Point mutations in an 85-residue helical minibinder against FabZ

Target, 3-hydroxyacyl-[acyl-carrier-protein] dehydratase FabZ from Planctomycetaceae (possibly one domain of it): MDQEQIKECIPHRDPFLWIDEVLELSENNIHATTYINPDLPVFQGHYPDFPIMPGVLQIEMALQAGAILISRKHALEADKVPVATRINNVKFKHMVRPGDTANVYVEVTERLKDTFYMTGKIVVDGQTCTRLDFAATATDSPG
Starting design, the first template: SNEEEQYELALQLLILYRAMGRLMASGGSKKDARAVRKQARKILKRFPDNPDVVKYLTALLKAIDNGDFEQAYLELMMLIAAVGQ

Here is the predicted structure of the unmutated complex.
């Protein structure tokens, strides 16, 4: 799944679109990738010797991967979109740095009506850098 | 604790980040601009002693008022970088 297909699943657009490619997509699992471009504006405002990808944006990567999975594999009622409603158990184990390729894995662990419970992780070079639990609820599209 | 406060700030910044995304996607609609200002003011009220929050969100609000949404986005990126992890 390339970026054109990803844009059919979620409304996010540059500079807010974080998912470059979906490598695997099944009923309850997604594996997506994003390149951590050293030229991103967030690295201009950070003047340590070692710029790192902020945890907030890593969380956003997982949320977007989850939204793609739900949109493609879990039928929603017309005009409903998944909106994150809960984020918890966030653990930052290793840094994600400019130049890394982040592997984003999300699994749907349970669905209760319009609410999807998920786990997510960011993996770089075989190491889990970040993991979280989160939920998304299908809500009416703005209109 | 500081860890709990930083975690709460990160989540509030994520909410602001997503509101900013909607604002720029809508081409600057009044509804979405109001949502961004409301969330930015909420964060300012909750974290009034954080110098990075005050600096960057004050600049963000000024940029929104001037219709300069790219500048507002940059101010948000500077704050996100300053909060770090």
């Amino acid at each position: 799944m390339d970026q054109e297909q990803i844009k059919e699943c979620i409304p996010h657009r540059d500079p807010f679109l974080w998912i470059d490619e979906v490598l695997e997509l099944s009923e309850n699992n997604i594996h997506a990738t994003t390149y951590i471009n050293p030229d991103l504006p967030v690295f201009q405002g950070h003047y340590p010797d070692f710029p790192i990808m902020p945890g907030v944006l890593q969380i956003e990567m997982a949320l977007q991967a989850g939204a793609i999975l739900i949109s493609r594999k879990h039928a929603l009622e017309a005009d409903k979109v998944p909106v994150a409603t809960r984020i918890n158990n966030v653990k930052f184990k290793h840094m994600v740095r400019p130049g890394d390729t982040a592997n984003v894995y999300v699994e749907v662990t349970e669905r209760l009506k319009d609410t999807f419970y998920m786990t997510g992780k960011i993996v770089v070079d075989g190491q889990t850098c970040t993991r979280l639990d989160f939920a998304a609820t299908a809500t009416d599209s703005p209109g | 604790s500081n860890e709990e406060e930083q975690y709460e700030l990160a989540l509030q910044l994520l909410i602001l980040y997503r509101a900013m995304g909607r604002l720029m996607a809508s081409g600057g609609s009044k509804k979405d601009a109001r949502a961004v200002r409301k969330q930015a003011r909420k964060i300012l009220k909750r974290f009034p002693d954080n110098p990075d929050v005050v600096k960057y969100l004050t600049a963000l609000l000024k940029a929104i008022d001037n219709g300069d949404f790219e500048q507002a986005y940059l101010e948000l990126m500077m704050l996100i970088a300053a909060v770090g992890q």

FabZ catalyzes a dehydration step in bacterial fatty acid synthesis. Nothing here is measured in a laboratory: the structures are computed, and each effect is called from how a structure prediction model scores the interface.

The site on the target is mostly apolar. Pro41, Val42 and the helical stretch from Gly55 to Leu63 supply much of it, Ile87 and Asn88 lie on a strand, and loops add Pro15, Phe16, Trp18, Pro54, Val90 and Phe92. Glu60 puts a negative charge among these greasy surfaces. The binder meets the site with two helices. On helix 1, Tyr7, Leu11, Leu14, Tyr17, Arg18, Met20 and Met24 make contact; on helix 4, Tyr73, Leu74, Met77, Ile80 and Ala81 do, with Gln85 in the loop just after. Each trial changes the current template, which is replaced only when a variant is predicted to be better.

Trial 1. The mutation is Arg18→Met, on helix 1 of the binder. In the template, Arg18 forms a salt bridge with the target's Glu60. Arg18→Met is predicted to make the binder bind the target much worse, so the template stays. The model no longer settles on a reliable placement, so no contacts can be read for Met18. A likely reason is charge: methionine is long enough to reach out but cannot pair with an acid.

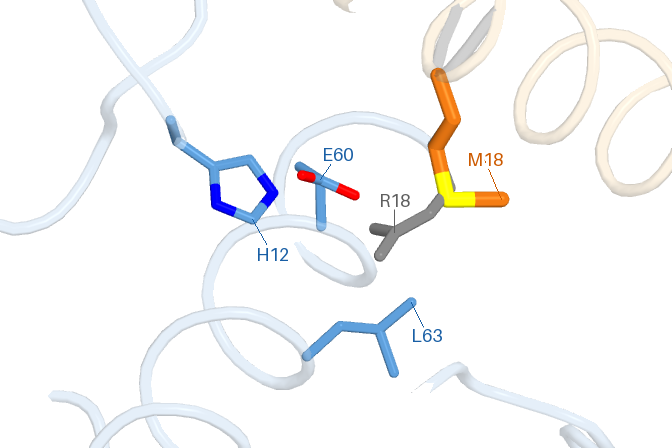
Close-up of Arg18→Met, laid onto the earlier design's pose, with the old side chain in gray, the new one in orange and the target's His12, Glu60 and Leu63 in blue. These views use one predicted model apiece and draw its polar contacts as dashes; the description keeps to bonds found in a majority of the models.

Trial 2. The mutation is Ile15→Val, also on helix 1. Ile15 has no steady contact with the target. Engineered into the template, the Ile15→Val mutation is predicted to tighten binding to the target, and the variant becomes the new template. Val15 makes no steady contact with the target either. The interface therefore does not explain the gain; the change trims a side chain that acts, if at all, from within the binder.

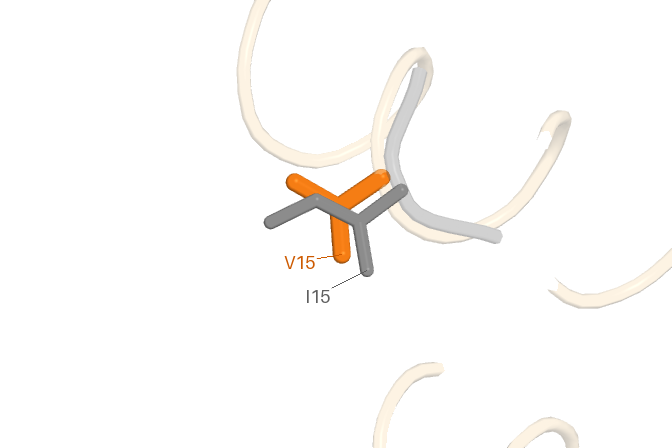
Close-up of Ile15→Val, where no target residue is close enough to be drawn.

Trial 3. The mutation is Met24→Ile, toward the end of helix 1. Met24 lies against the target's Phe16. Introduced into the binder, Met24→Ile gives a predicted affinity that is badly compromised, and the template is kept. The model finds no dependable pose, so the fate of the Phe16 contact is unknown. Isoleucine is still apolar, so the problem is more likely its shorter, branched shape than its polarity.

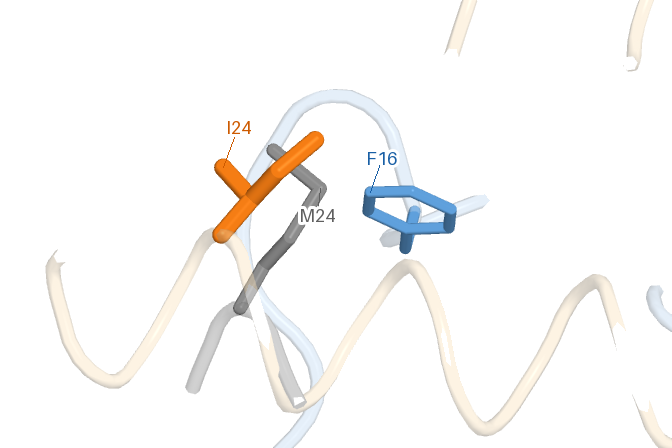
Close-up of Met24→Ile, with the target's Phe16.

Trial 4. The mutation is Leu14→Ala, in the middle of helix 1. Leu14 packs against the target's Val56 and Glu60. Against the template, Leu14→Ala is predicted to leave a much poorer binder, and it is not carried forward. The placement becomes uncertain and gives no contacts to compare. Alanine keeps the apolar character but loses most of the bulk, which probably leaves the surface around Val56 poorly covered.

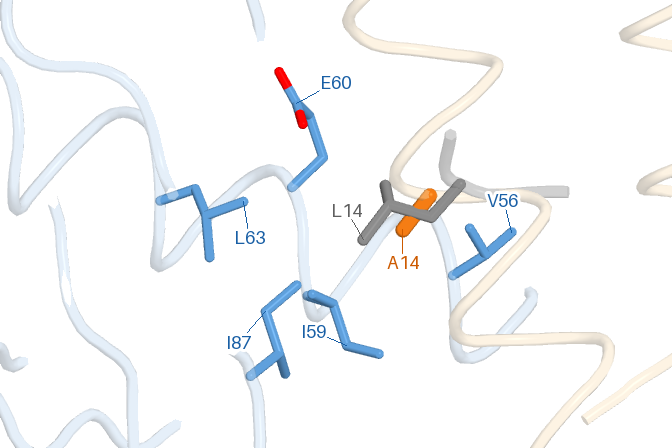
Close-up of Leu14→Ala, with the target's Val56, Ile59, Glu60, Leu63 and Ile87.

Trial 5. The mutation is Ile80→Phe, on helix 4. Ile80 packs against the target's Pro54, Val56 and Leu57. Ile80→Phe is predicted to make the binder bind the target worse, and the template stays. Phe80 touches the same three residues. Elsewhere, binder Tyr7 picks up Ile87, Asn88 and a hydrogen bond to the backbone of Val90, while Met77 loses Pro41. The contact list does not account for the loss; the bulk of a rigid ring may fit less well here.

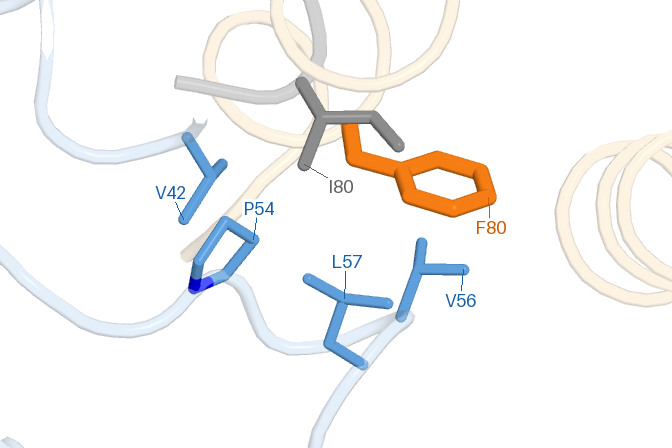
Close-up of Ile80→Phe, with the target's Val42, Pro54, Val56 and Leu57.

Trial 6. The mutation is Tyr17→His, on helix 1. Tyr17 packs against the target's Phe16, Leu57 and Glu60 and hydrogen-bonds to Trp18. Engineered into the template, the Tyr17→His mutation is predicted to loosen binding to the target severely, and the template is unchanged. No trustworthy pose emerges. Histidine is smaller and more polar than tyrosine, so it probably covers the apolar part of this patch less well.

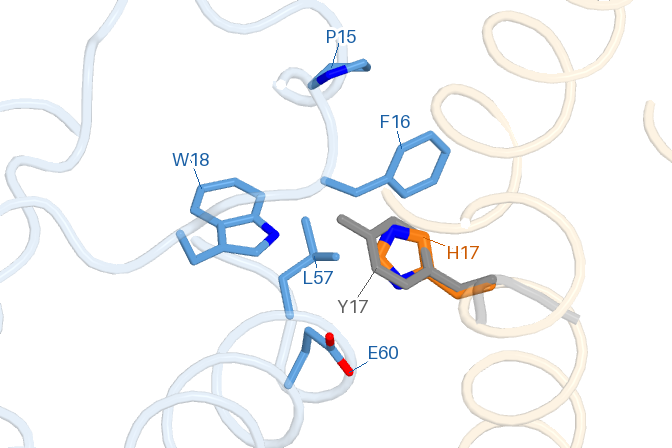
Close-up of Tyr17→His, laid onto the earlier design's pose, with the target's Pro15, Phe16, Trp18, Leu57 and Glu60.

Trial 7. The mutation is Ile80→Val, back on helix 4. Ile80 still rests on the target's Pro54, Val56 and Leu57. Introduced into the binder, Ile80→Val gives a predicted affinity that is strongly compromised, and the template remains. Val80 keeps Pro54 and Leu57 but loses Val56, and Met77 again loses Pro41. The shorter side chain probably fills the space less completely.

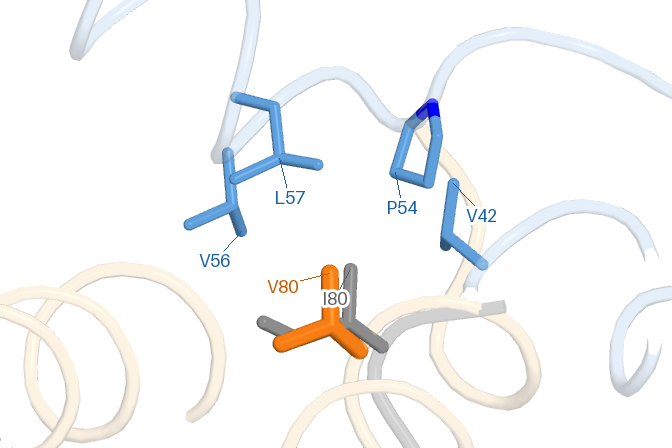
Close-up of Ile80→Val, with the target's Val42, Pro54, Val56 and Leu57.

Trial 8. The mutation is Ala10→Ile, on helix 1. Ala10 makes only marginal contact with the target's Val56. Against the template, Ala10→Ile is predicted to leave a much better binder, and it becomes the new template, carrying Val15 along. Ile10 now packs against Val56 and Phe92. Binder Gln85 gains a hydrogen bond to the target's Gln58, while Met77 gives up Pro41. The added apolar bulk likely fills space that alanine leaves open.

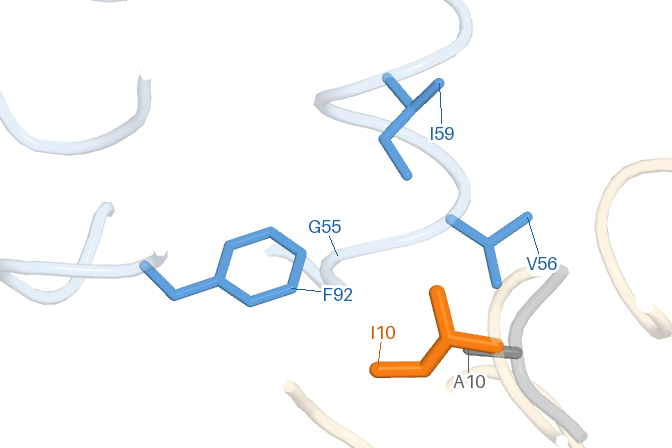
Close-up of Ala10→Ile, with the target's Gly55, Val56, Ile59 and Phe92.

Trial 9. The mutation is Tyr7→Trp, near the start of helix 1. In the current template, Tyr7 packs against the target's Val90. Tyr7→Trp is predicted to make the binder bind the target no differently, so the template is retained. Trp7 reaches Ile59 and Ile87 as well as Val90, and Leu74 gains Pro41, but Ile10 loses Phe92. The wider aromatic surface may simply be offset by that loss.

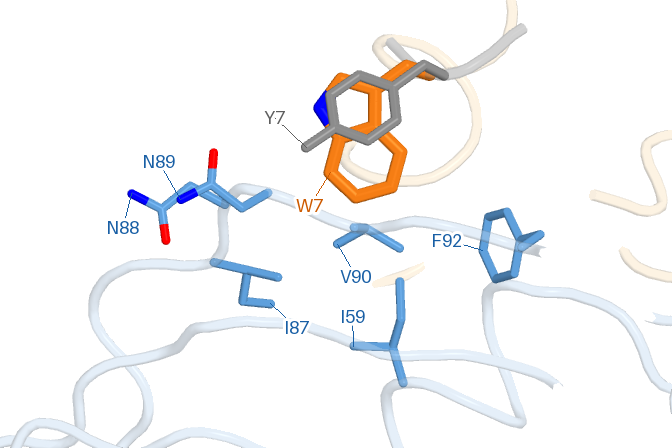
Close-up of Tyr7→Trp, with the target's Ile59, Ile87, Asn88, Asn89, Val90 and Phe92.

Trial 10. The mutation is Tyr17→Trp. Tyr17 still packs against the target's Phe16, Leu57 and Glu60 and hydrogen-bonds to Trp18. Engineered into the template, the Tyr17→Trp mutation is predicted to loosen binding to the target greatly, and the template stays. Trp17 packs against all four of those residues, but its hydrogen bond now goes to Glu60. Ile10 loses Phe92, Arg18 loses Leu63, and Ala81 trades Val42 for His46. The larger side chain probably does not fit without disturbing its neighbors.

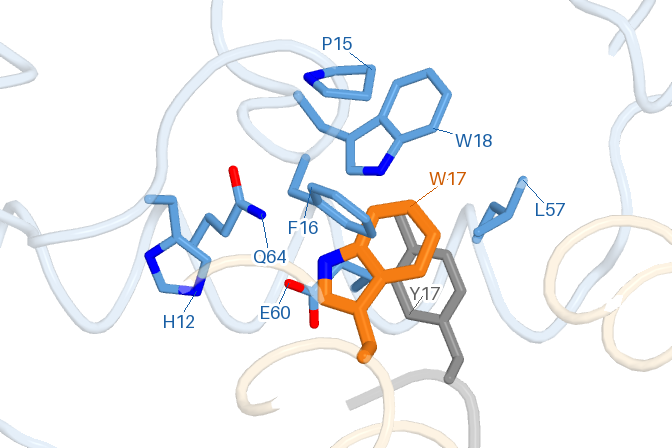
Close-up of Tyr17→Trp, with the target's His12, Pro15, Phe16, Trp18, Leu57, Glu60 and Gln64.

Trial 11. The mutation is Tyr17→Ile, which replaces the same contacts to the target's Phe16, Leu57, Glu60 and Trp18. Introduced into the binder, Tyr17→Ile gives a predicted affinity that is heavily compromised, and the template is kept. Ile17 touches Phe16 and Val56 only. Tyr7, Tyr73 and Met77 gain contacts, while Ile10 loses Phe92 and Arg18 loses Leu63. Isoleucine has neither the aromatic ring nor the hydroxyl, which likely explains the thinner contact here.

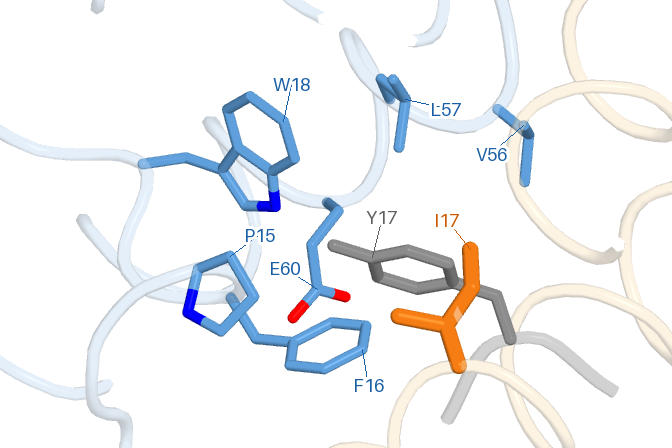
Close-up of Tyr17→Ile, with the target's Pro15, Phe16, Trp18, Val56, Leu57 and Glu60.

Trial 12. The mutation is Met24→Leu. Met24 packs against the target's Phe16. Against the template, Met24→Leu is predicted to leave an unchanged binder, so the template stands. Leu24 holds on to Phe16, and Ala81 adds a contact with Tyr47. Leucine is apolar and, unlike isoleucine, branches farther from the backbone, which may be why it is tolerated.

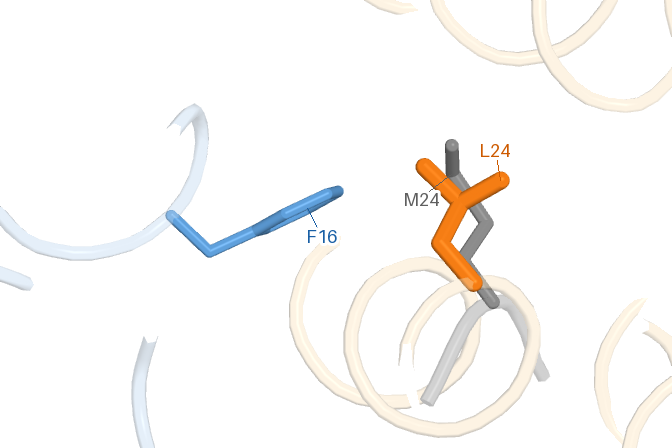
Close-up of Met24→Leu, with the target's Phe16.

Trial 13. The mutation is Gly21→Ser, on helix 1. Gly21 comes only marginally near the target's Phe16. Gly21→Ser is predicted to make the binder bind the target about equally well, and the template is not replaced. Ser21 now packs against Phe16. A small polar side chain probably adds little against an aromatic ring.

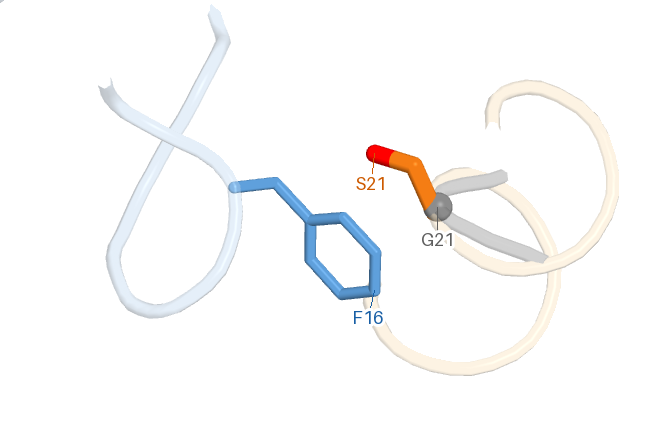
Close-up of Gly21→Ser, with the target's Phe16.

Trial 14. The mutation is Leu13→His, on helix 1. Leu13 has only a slight contact with the target's Val56. Engineered into the template, the Leu13→His mutation is predicted to loosen binding to the target drastically, and the template remains. The pose is lost to confidence. So slight a contact does not explain so large an effect; a polar side chain replacing an apolar one may upset the binder itself.

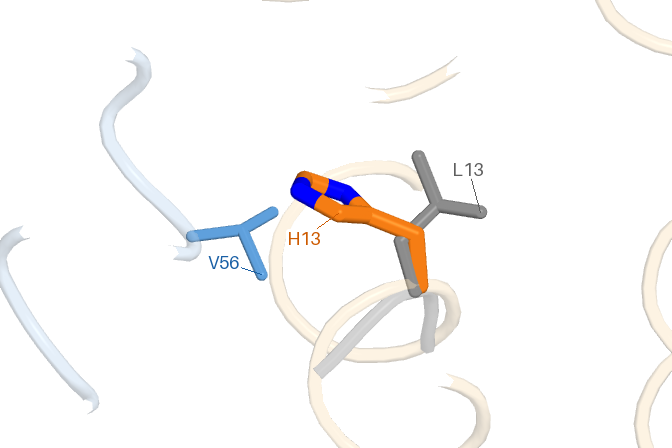
Close-up of Leu13→His, laid onto the earlier design's pose, with the target's Val56.

Trial 15. The mutation is Leu11→Lys, on helix 1. Leu11 packs against the target's Ile87. Introduced into the binder, Leu11→Lys gives a predicted affinity that is severely compromised, and the template is unchanged. The model offers no firm placement for the variant. A positive charge is probably a poor partner for an apolar isoleucine.

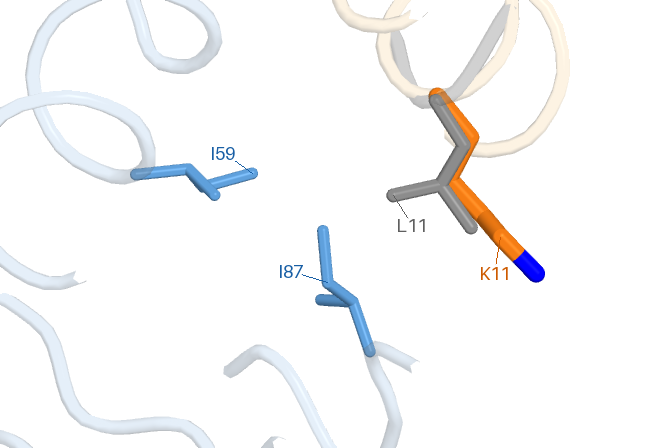
Close-up of Leu11→Lys, laid onto the earlier design's pose, with the target's Ile59 and Ile87.

Trial 16. The mutation is Ile80→Met, on helix 4. Ile80 packs against the target's Pro54, Val56 and Leu57. Against the template, Ile80→Met is predicted to leave the binder essentially unchanged, so the template is kept. Met80 keeps all three contacts; Leu13 gains Val56 and Arg18 loses Leu63. Methionine is apolar, long and flexible, which probably lets it cover the same ground.

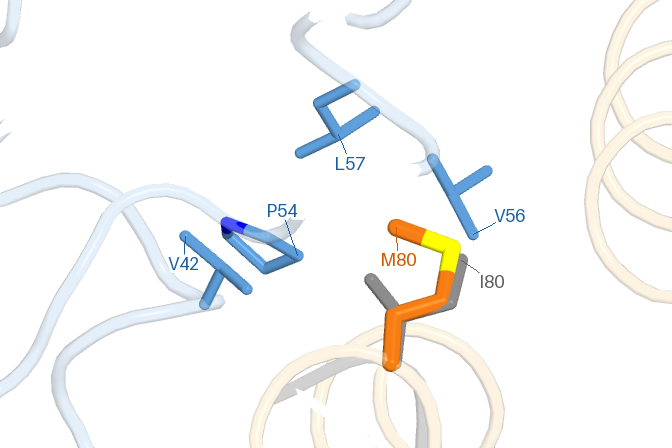
Close-up of Ile80→Met, with the target's Val42, Pro54, Val56 and Leu57.

Trial 17. The mutation is Tyr17→Arg, at the position that packs against the target's Phe16, Leu57 and Glu60 and hydrogen-bonds to Trp18. Tyr17→Arg is predicted to make the binder bind the target much worse, and the template stays. No confident placement survives. Glu60 is close by, yet a positive charge probably cannot replace an aromatic ring against Phe16 and Leu57.

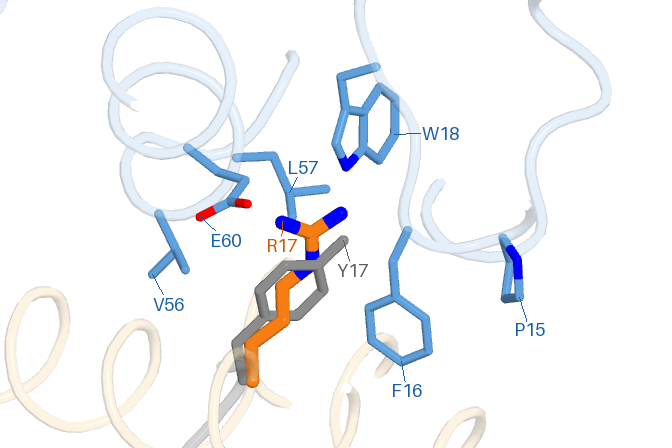
Close-up of Tyr17→Arg, laid onto the earlier design's pose, with the target's Pro15, Phe16, Trp18, Val56, Leu57 and Glu60.

Trial 18. The mutation is Gly84→Pro, in the loop after helix 4. Gly84 shares a backbone-to-backbone hydrogen bond with the target's Gly55. Engineered into the template, the Gly84→Pro mutation is predicted to preserve binding to the target, and the template is retained. Pro84 has no steady contact. The side chain of Gln85 switches its hydrogen bond from Gln58 to the backbone of Gly55, Tyr7 gains one to the backbone of Ile87, and Leu74 gains Pro41. These new contacts may make up for the lost one.

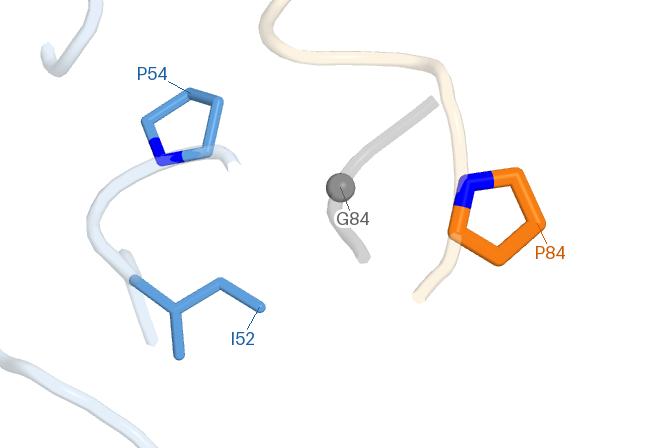
Close-up of Gly84→Pro, with the target's Ile52 and Pro54.

Trial 19. The mutation is Arg18→Asn, on helix 1. Arg18 forms the salt bridge with the target's Glu60 and also packs against Leu63. Introduced into the binder, Arg18→Asn gives a predicted affinity that is profoundly compromised, and the template stays. Asn18 hydrogen-bonds to His12 instead. Tyr7 gains several contacts, but Ile10 loses Phe92, Ala81 loses Val42 and Gly84 loses its bond to Gly55. Asparagine is short and uncharged, so it likely cannot replace the salt bridge.

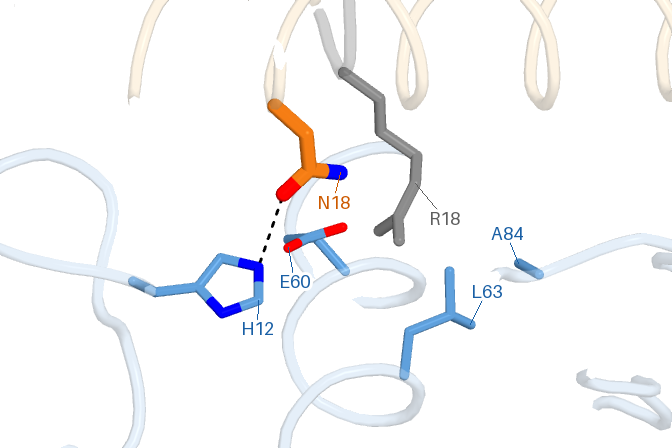
Close-up of Arg18→Asn, with the target's His12, Glu60, Leu63 and Ala84.

The best design is the one from trial 8, which differs from the start by Ile15→Val and Ala10→Ile and is predicted to be a much better binder than the start.

Final design: SNEEEQYELILQLLVLYRAMGRLMASGGSKKDARAVRKQARKILKRFPDNPDVVKYLTALLKAIDNGDFEQAYLELMMLIAAVGQ

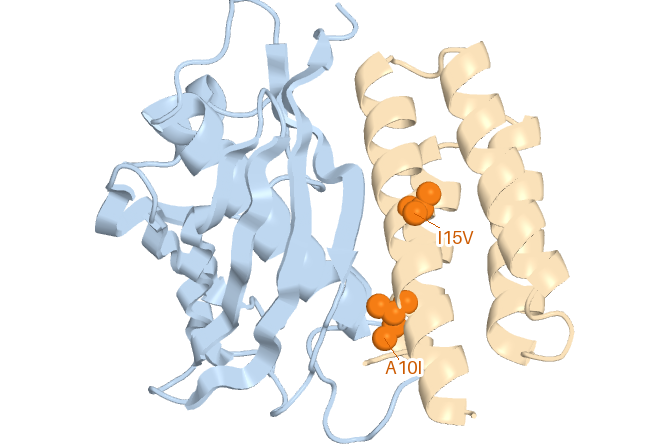
The whole final complex, with the target in pale blue, the binder in pale orange and the side chains that differ from the start as orange spheres.

What this target wants from a binder, as far as these predictions show, is a close apolar fit with one well-placed charge. The predictions favor Tyr at 17, where His, Trp, Ile and Arg all fare much worse: the position seems to need an aromatic ring of the right size that also bonds to Trp18. They favor Arg at 18, opposite Glu60, since neither uncharged replacement holds up. Position 10 rewards an apolar side chain big enough to reach Val56 and Phe92. Positions 11 and 14 favor leucine over the one alternative tried at each, a lysine facing Ile87 and an alanine facing Val56.

At position 80, facing Pro54, Val56 and Leu57, Ile and Met look equivalent, while Val appears too small and Phe a poorer fit. At position 24, against Phe16, Met and Leu serve equally well; Ile does much worse, though it was tried before Ile10 was in place. Positions 7, 21 and 84 tolerate the single changes tried. Two effects remain unexplained by contacts: the benefit of Val15 and the harm of His13. The things to avoid are polar or charged side chains on the apolar face of helix 1, loss of the charge opposite Glu60, and trimming side chains that fill the surface around Val56.